# Substitutions in a minibinder against HypA

A phenylalanine flanked by a leucine and a tyrosine stands out on the last strand of hydrogenase maturation factor HypA from *Suipraeoptans intestinalis*. That strand and a nearby helix formed the site for an 83-residue minibinder. All structures and binding effects described here were computed, and experiments might show something different.

Target sequence: MHELGIVFEIVKKLDEVVRQSGIDPSEIAEILLELGEASTIVPKYLKECWPAATDGTEFEHVEMEIQVVTATVRCKQCGKVYEYLNQGKVCPGCGSEACSIVTGREFYLKEIHLFYEEEEV

Starting binder sequence: QQEEEEEEVVVVVEEKGIKVVVVAKARRVPKGGGKRVEVIIPLRLNLFPLLEGESEEEEIEVRLIIRAIAIAVNRIKRRRRRQ

This is the structural model for those sequences.
């Protein structure tokens, strides 16, 4: 399954980042992904596969959240930026079908969220 | 007063013309009156190389992100320990 392989690779990368930066895995509550709407990766399947990659690891408790980025394009004729999927694939300003992508192909580990207890002084 | 417990740590690292900026934010979370600290690390690490393989520039960027995180986390926790 495409998303299953992806979540295993994400855990490998997270482990690399965490181990080499000195983050304590037990303090990680959540990772936040940024995923473009025009991506072939399906957010629902990615989240459903996440436990399979984290079970039995130091990241078993870590939640994955996904922020979907709207697919937007710029009209090559008039320069208007518009939402590609919602606008019927033509520029609402001039009717041109010629456009270039601005957003919607993102695939990032956007944030790592930690919680830890502060020691008494 | 209650929102004054927010701290911001900015780390900038560069190698071979590639620049990474990490702005880590830490704040006390008023949960049960405890001393819990929330840290948000916005790293925006590109995951496309997991699909297609990693170029030299992408390897440098990952290494810089890791270094910036290490500096930021250490600075946040060292400041807390001094108290």

In the starting model, the binder's third strand paired with the target strand through backbone hydrogen bonds. The loop and short helix that followed lay between that strand and the target's first helix, while a second binder helix covered the area around target S21. Each variant was made from the best design so far, called the reference, and compared with it.

## L47F

L47, in the binder's short helix, rested against target I10, F107, Y108 and L109 and shared a backbone hydrogen bond with F107. With phenylalanine there, the binder was predicted to bind more weakly. The ring kept those contacts and also reached target K13 and L33, but neighbouring binder F48 lost touch with target R105 and F107. The extra bulk may have disturbed the seating of the helix.

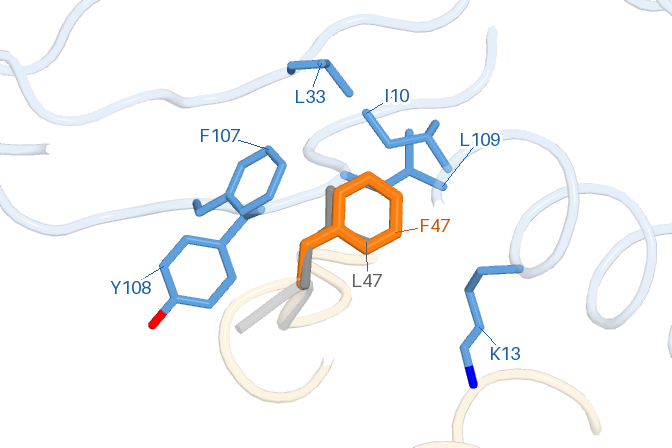
L47F, with the old side chain in gray, the new one in orange, and target I10, K13, L33, F107, Y108 and L109 in blue. Dashes in these pictures mark polar contacts in a single prediction; the text counts only contacts that most of the models share.

## I41T

Binder I41, on the pairing strand, made a backbone hydrogen bond with target I112 and laid its side chain against L114. Threonine was predicted to be severely damaging. It only grazed target K110 and E111, and farther along the strand the backbone bonds to target Y116 and E118 disappeared. Threonine is branched like isoleucine but smaller and polar, so it probably offered too little nonpolar surface to anchor the strand.

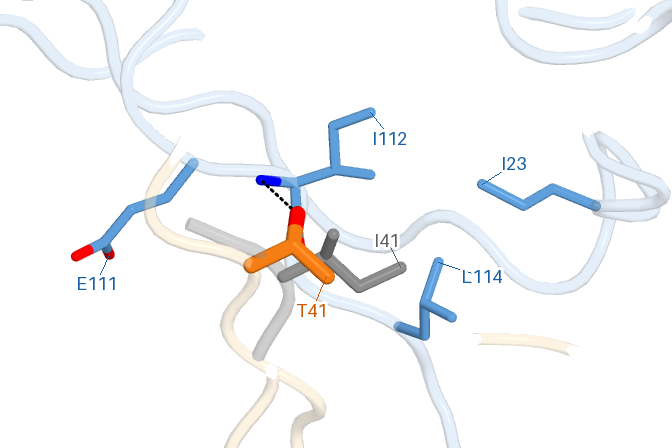
I41T among target I23, E111, I112 and L114.

## L43E

Just beyond the strand, binder L43 touched target L109, E111 and I112, with a backbone bond to K110. The glutamate variant was predicted to bind far more weakly. The new residue found no stable contact, the binder shifted, and its salt bridge and backbone bond to target E118 were lost. A charge was probably a poor replacement for a leucine lying against nonpolar side chains.

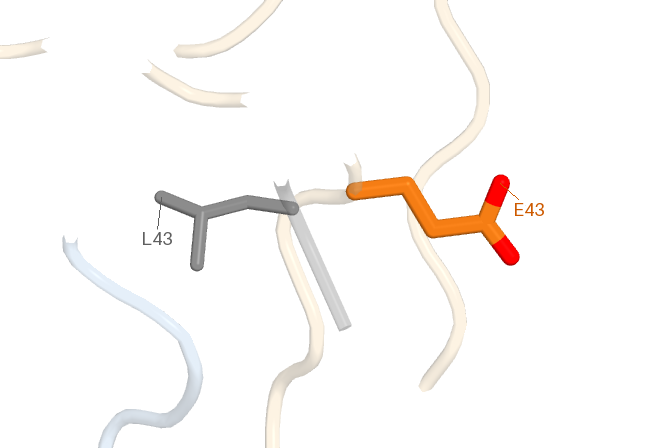
L43E, with the old binder superimposed on the new pose and no target residue near enough to draw.

## I66A

I66, in the binder's second helix, lay against target V17, Q20 and S21. Shortening it to alanine was predicted to be tolerated, and the reference stayed the same. Alanine still met Q20 and S21 but no longer reached V17, which suggests that this contact contributed little.

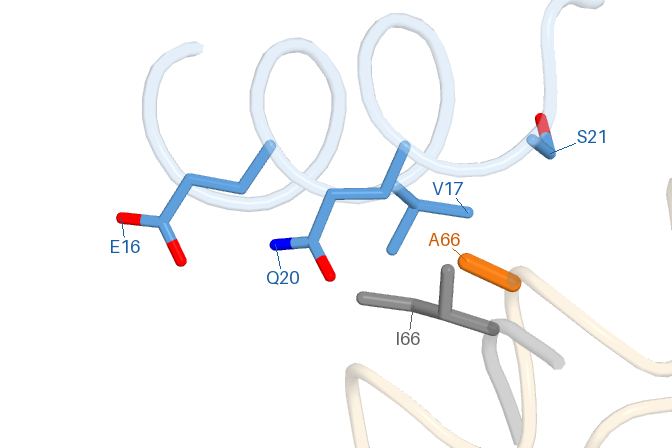
I66A beside target E16, V17, Q20 and S21.

## E54Q

Binder E54 formed a salt bridge from a loop to target K13. Its neutral counterpart, glutamine, left predicted binding about the same. Q54 merely brushed the lysine. The bridge was probably worth little, as is common when water competes for both charges.

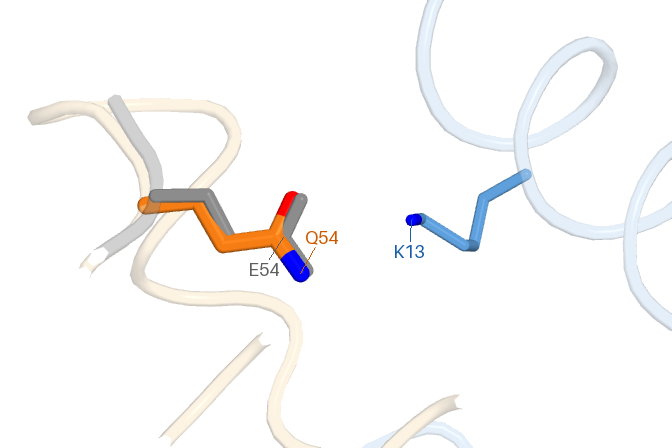
E54Q next to target K13.

## I41Q

Glutamine replaced binder I41, the residue that bonded to the backbone of target I112 and leaned on L114. This variant was predicted to bind much more weakly. Q41 gave up both contacts and hydrogen-bonded to target E111. The strand pairing also slipped, with binder R36 taking over from V37 as the backbone partner of target Y116. A long polar side chain apparently could not do the work of a hydrophobic one.

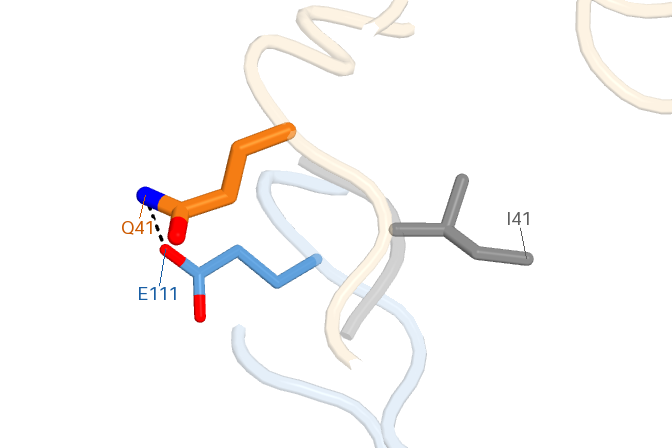
I41Q near target E111, with the old binder superimposed on the new pose.

## I41A

Alanine removed most of the binder I41 side chain that had touched target L114, without adding a polar group. The substitution was predicted to be highly damaging. A41 kept the backbone bond to target I112 and touched that residue, but fell short of L114. Taken together, threonine, glutamine and alanine suggested that this position needed both bulk and nonpolar character.

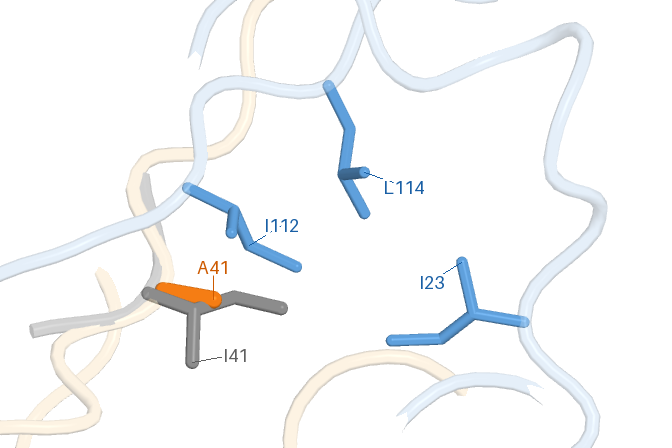
I41A with target I23, I112 and L114.

## V39K

Binder V39 paired with the backbone of target L114 and nestled against L114 and Y116. Lysine in its place was predicted to be severely damaging. The complex could not be modelled reliably, so no new contacts could be assigned. V39 lay on the same face of the strand as binder I41, and a charge plausibly did not suit that nonpolar surface.

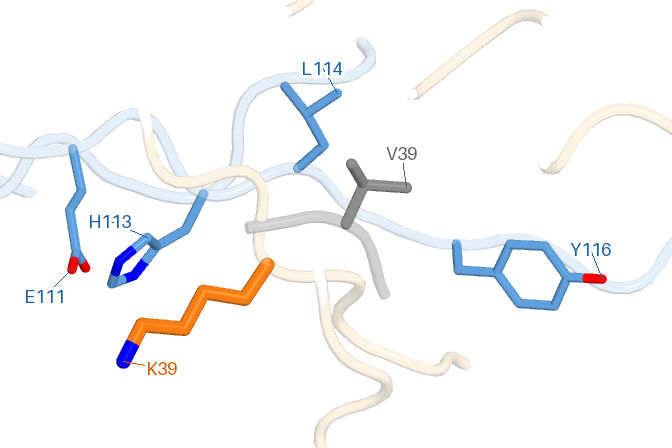
V39K with target E111, H113, L114 and Y116.

## E38V

On the opposite face of the binder strand, E38 lay against the ring of target F115. Valine was predicted to be advantageous, and this variant became the reference. V38 touched the same ring, while binder R80 lost its contact and salt bridge with target E118. Valine favors strand geometry and makes a better nonpolar partner for phenylalanine, and either property could explain the gain.

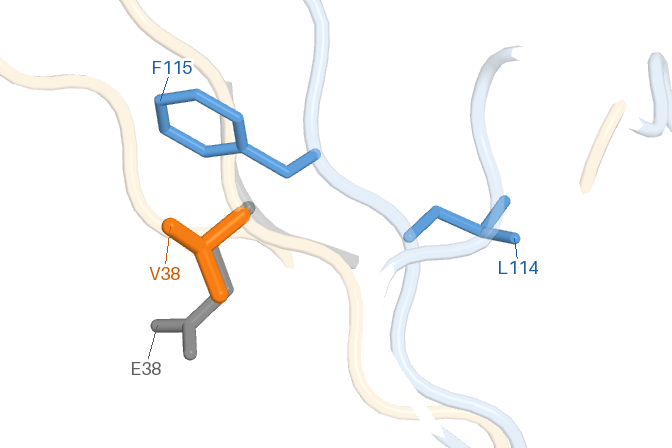
E38V beside target L114 and F115.

## R80Y

In the new reference, R80 in the binder's tail only skimmed target E119 and E120. The tyrosine variant was predicted to bind far more weakly. Y80 made glancing contact with target Y116, E118 and E119, and binder R36 gained a salt bridge to target E117. Removing a positive charge near this acidic stretch may have mattered, but the contacts did not explain so large an effect.

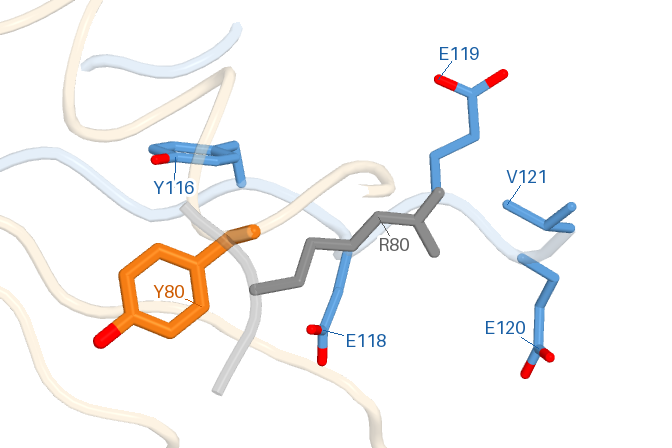
R80Y with target Y116, E118, E119, E120 and V121.

## P42R

Binder P42, at the end of the pairing strand, had only faint contact with target K110 and E111. With arginine there, the binder was predicted to bind more tightly, and E38V+P42R became the reference. R42 lay along target E111 and formed a salt bridge with it. The adjoining loop adjusted: binder L43 traded side-chain contact with target I112 for K110, and binder R44 lost its backbone bonds to target L109 and K110. The new charge pair probably helped, and so might release from proline's rigid backbone.

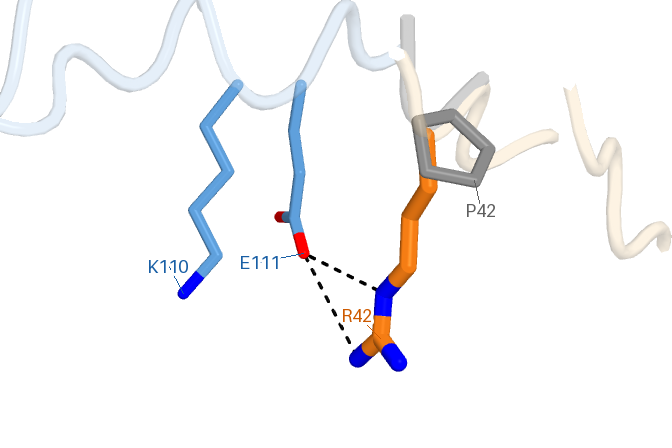
P42R alongside target K110 and E111.

## A70K

A70, in the binder's second helix, touched target S21. Lysine was predicted to be tolerated but brought no advantage and was not kept. It preserved the S21 contact without finding a charged partner, so its extra length probably extended into solvent.

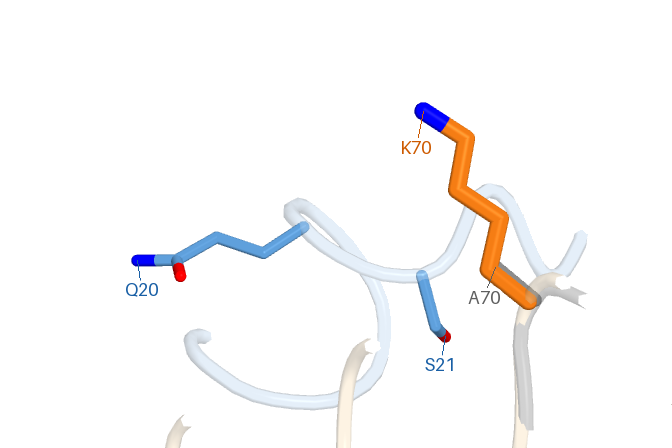
A70K near target Q20 and S21.

## L43K

Binder L43 now rested on target L109, K110 and E111, still with its backbone bond to K110. A change to lysine was predicted to be very damaging. K43 held no lasting contact, and distant links from binder R28 to target E118 and from binder G33 to target E120 vanished. Since both charges fared badly here, the likely cause was the loss of leucine's nonpolar packing.

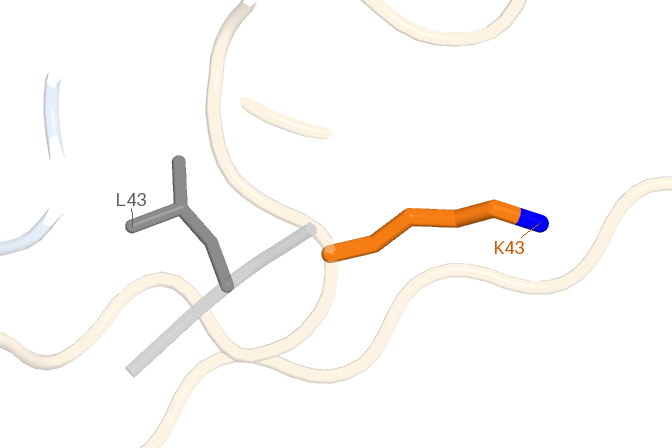
L43K, with the old binder overlaid on the new pose and no target residue within drawing range.

## R82Q

R82, near the binder's C-terminus, had no persistent contact with the target. Glutamine made essentially no difference to predicted binding. It too stayed unengaged, as would be expected for a position outside the interface.

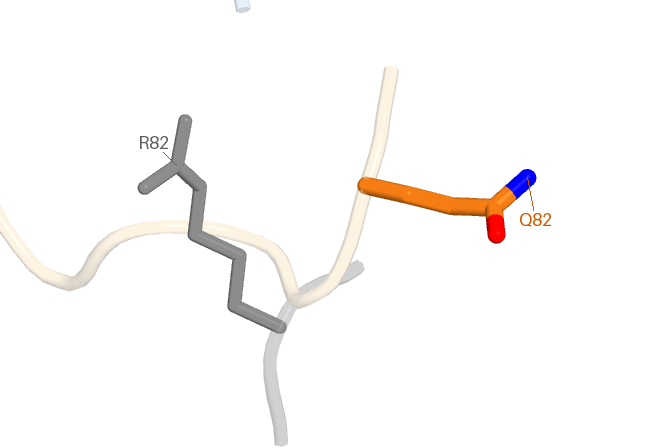
R82Q, with the old binder overlaid on the new pose and no target residue close enough to show.

## K31W

K31, on the binder's second strand, lightly brushed target E117. Tryptophan was predicted to be tolerated, leaving the reference in place. The ring settled against E117 and binder R80 touched target E118, but binder G33 lost its backbone bond to target E120 and binder V39 lost contact with target Y116. These gains and losses may have cancelled, or each may have been minor.

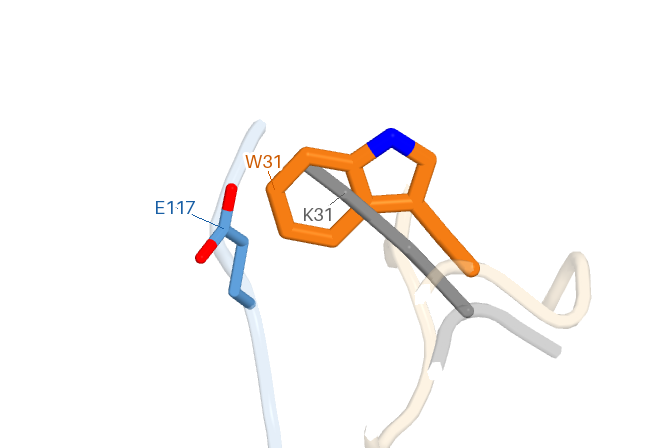
K31W next to target E117.

## R44G

Binder R44 formed a salt bridge with target E34 and both touched and hydrogen-bonded to target Y108. The glycine variant was predicted to bind about as tightly as the reference. The side-chain contacts disappeared, but backbone bonds to target L109 and K110 returned, and binder L43 moved back from target K110 to I112. The restored backbone bonds may have compensated for the missing arginine.

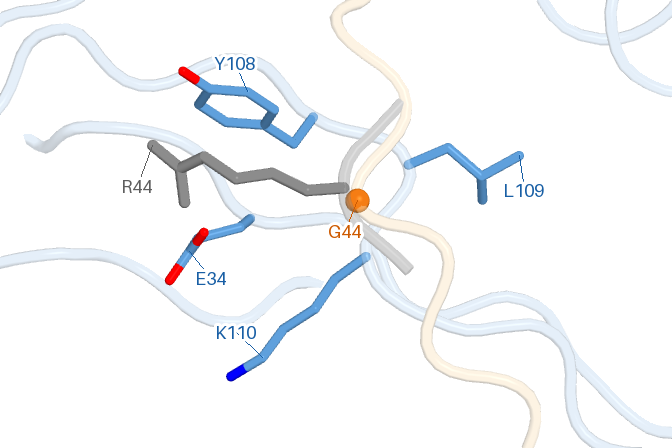
R44G among target E34, Y108, L109 and K110.

## K77R

From the second helix, binder K77 formed a salt bridge with target E27 and lay against Y116. Arginine was predicted to be tolerated, with no gain. It kept the bridge and exchanged the Y116 contact for a hydrogen bond to the backbone of target G22. Either positive side chain seemed to serve.

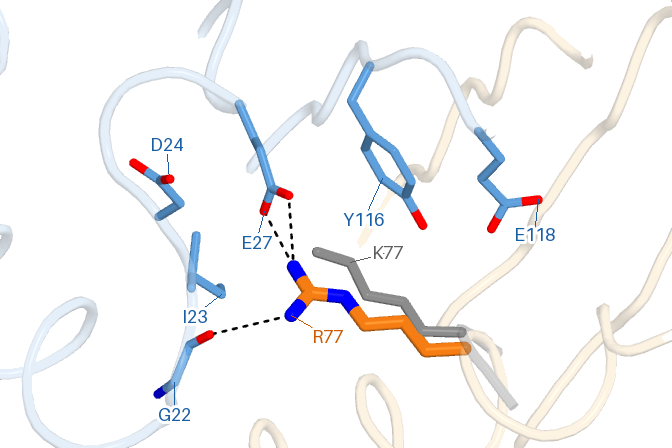
K77R with target G22, I23, D24, E27, Y116 and E118.

## V62I

V62, also in the binder's second helix, scarcely reached target K13 and E16. Predicted binding was little changed by isoleucine. The larger residue remained at the fringe of the same pair, while binder V39 lost contact with target Y116. One added carbon was apparently too little to create useful packing.

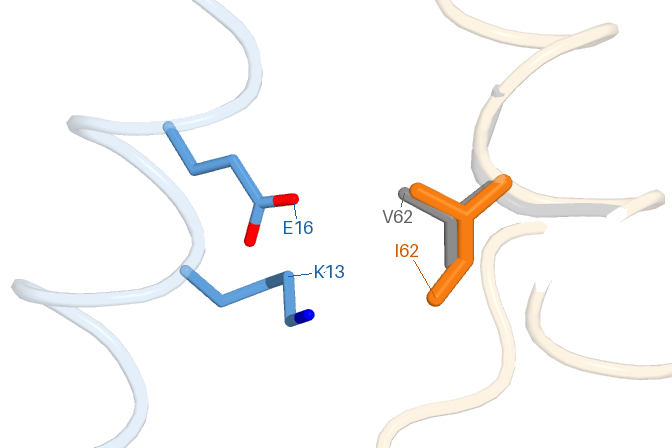
V62I near target K13 and E16.

## R44L

Leucine replaced binder R44, the partner of target E34 and Y108. This substitution was predicted to be tolerated and was not carried forward. L44 touched target K110 and, like glycine, regained the backbone bonds to target L109 and K110. With three such different residues performing alike, the identity of this side chain probably mattered little.

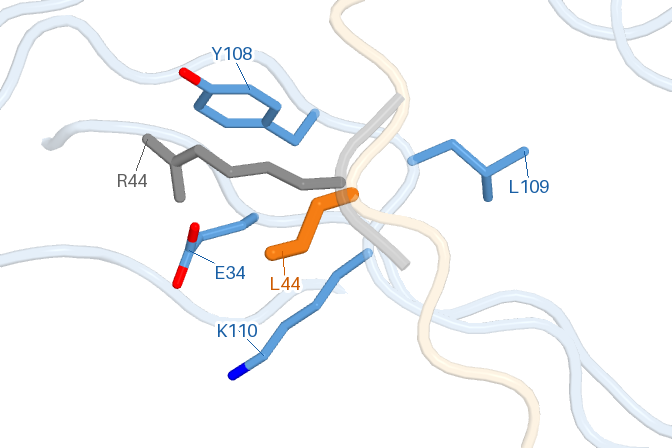
R44L among target E34, Y108, L109 and K110.

## The best design: E38V+P42R

The best design carried E38V+P42R. It was predicted to bind more tightly than the starting binder, and its interface was modelled with confidence.

Final binder sequence: QQEEEEEEVVVVVEEKGIKVVVVAKARRVPKGGGKRVVVIIRLRLNLFPLLEGESEEEEIEVRLIIRAIAIAVNRIKRRRRRQ

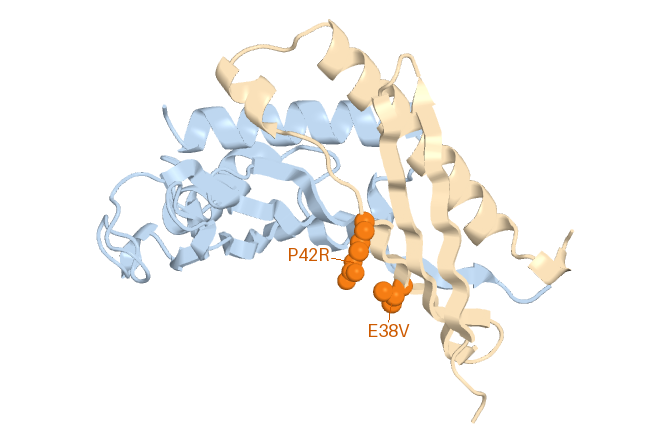
The whole final complex, with the target in pale blue, the binder in pale orange and the side chains of E38V+P42R as orange spheres.

## What the target wants from a binder

The predictions favored a binder strand paired with the target backbone from I112 to E118 and anchored by nonpolar side chains. Binder V39 and I41 met target L114, and binder L43 extended the packing to target L109. The changes to avoid were lysine at binder position 39, a small or polar residue at 41, and either charge at 43. In the short helix, leucine was preferred to the bulkier phenylalanine at 47.

Between those anchors, the predictions favored side chains matched to their target neighbours: valine at binder position 38 against target F115, and arginine at 42 against target E111. Arginine was also strongly preferred to tyrosine at binder position 80, near the target's acidic end, although the reason remained unclear.

Binder positions 31, 44, 54, 62, 66, 70, 77 and 82 accepted the substitutions tried without predicted gain or loss. They appeared to offer the most freedom, provided that the strand pairing and its hydrophobic anchors were preserved.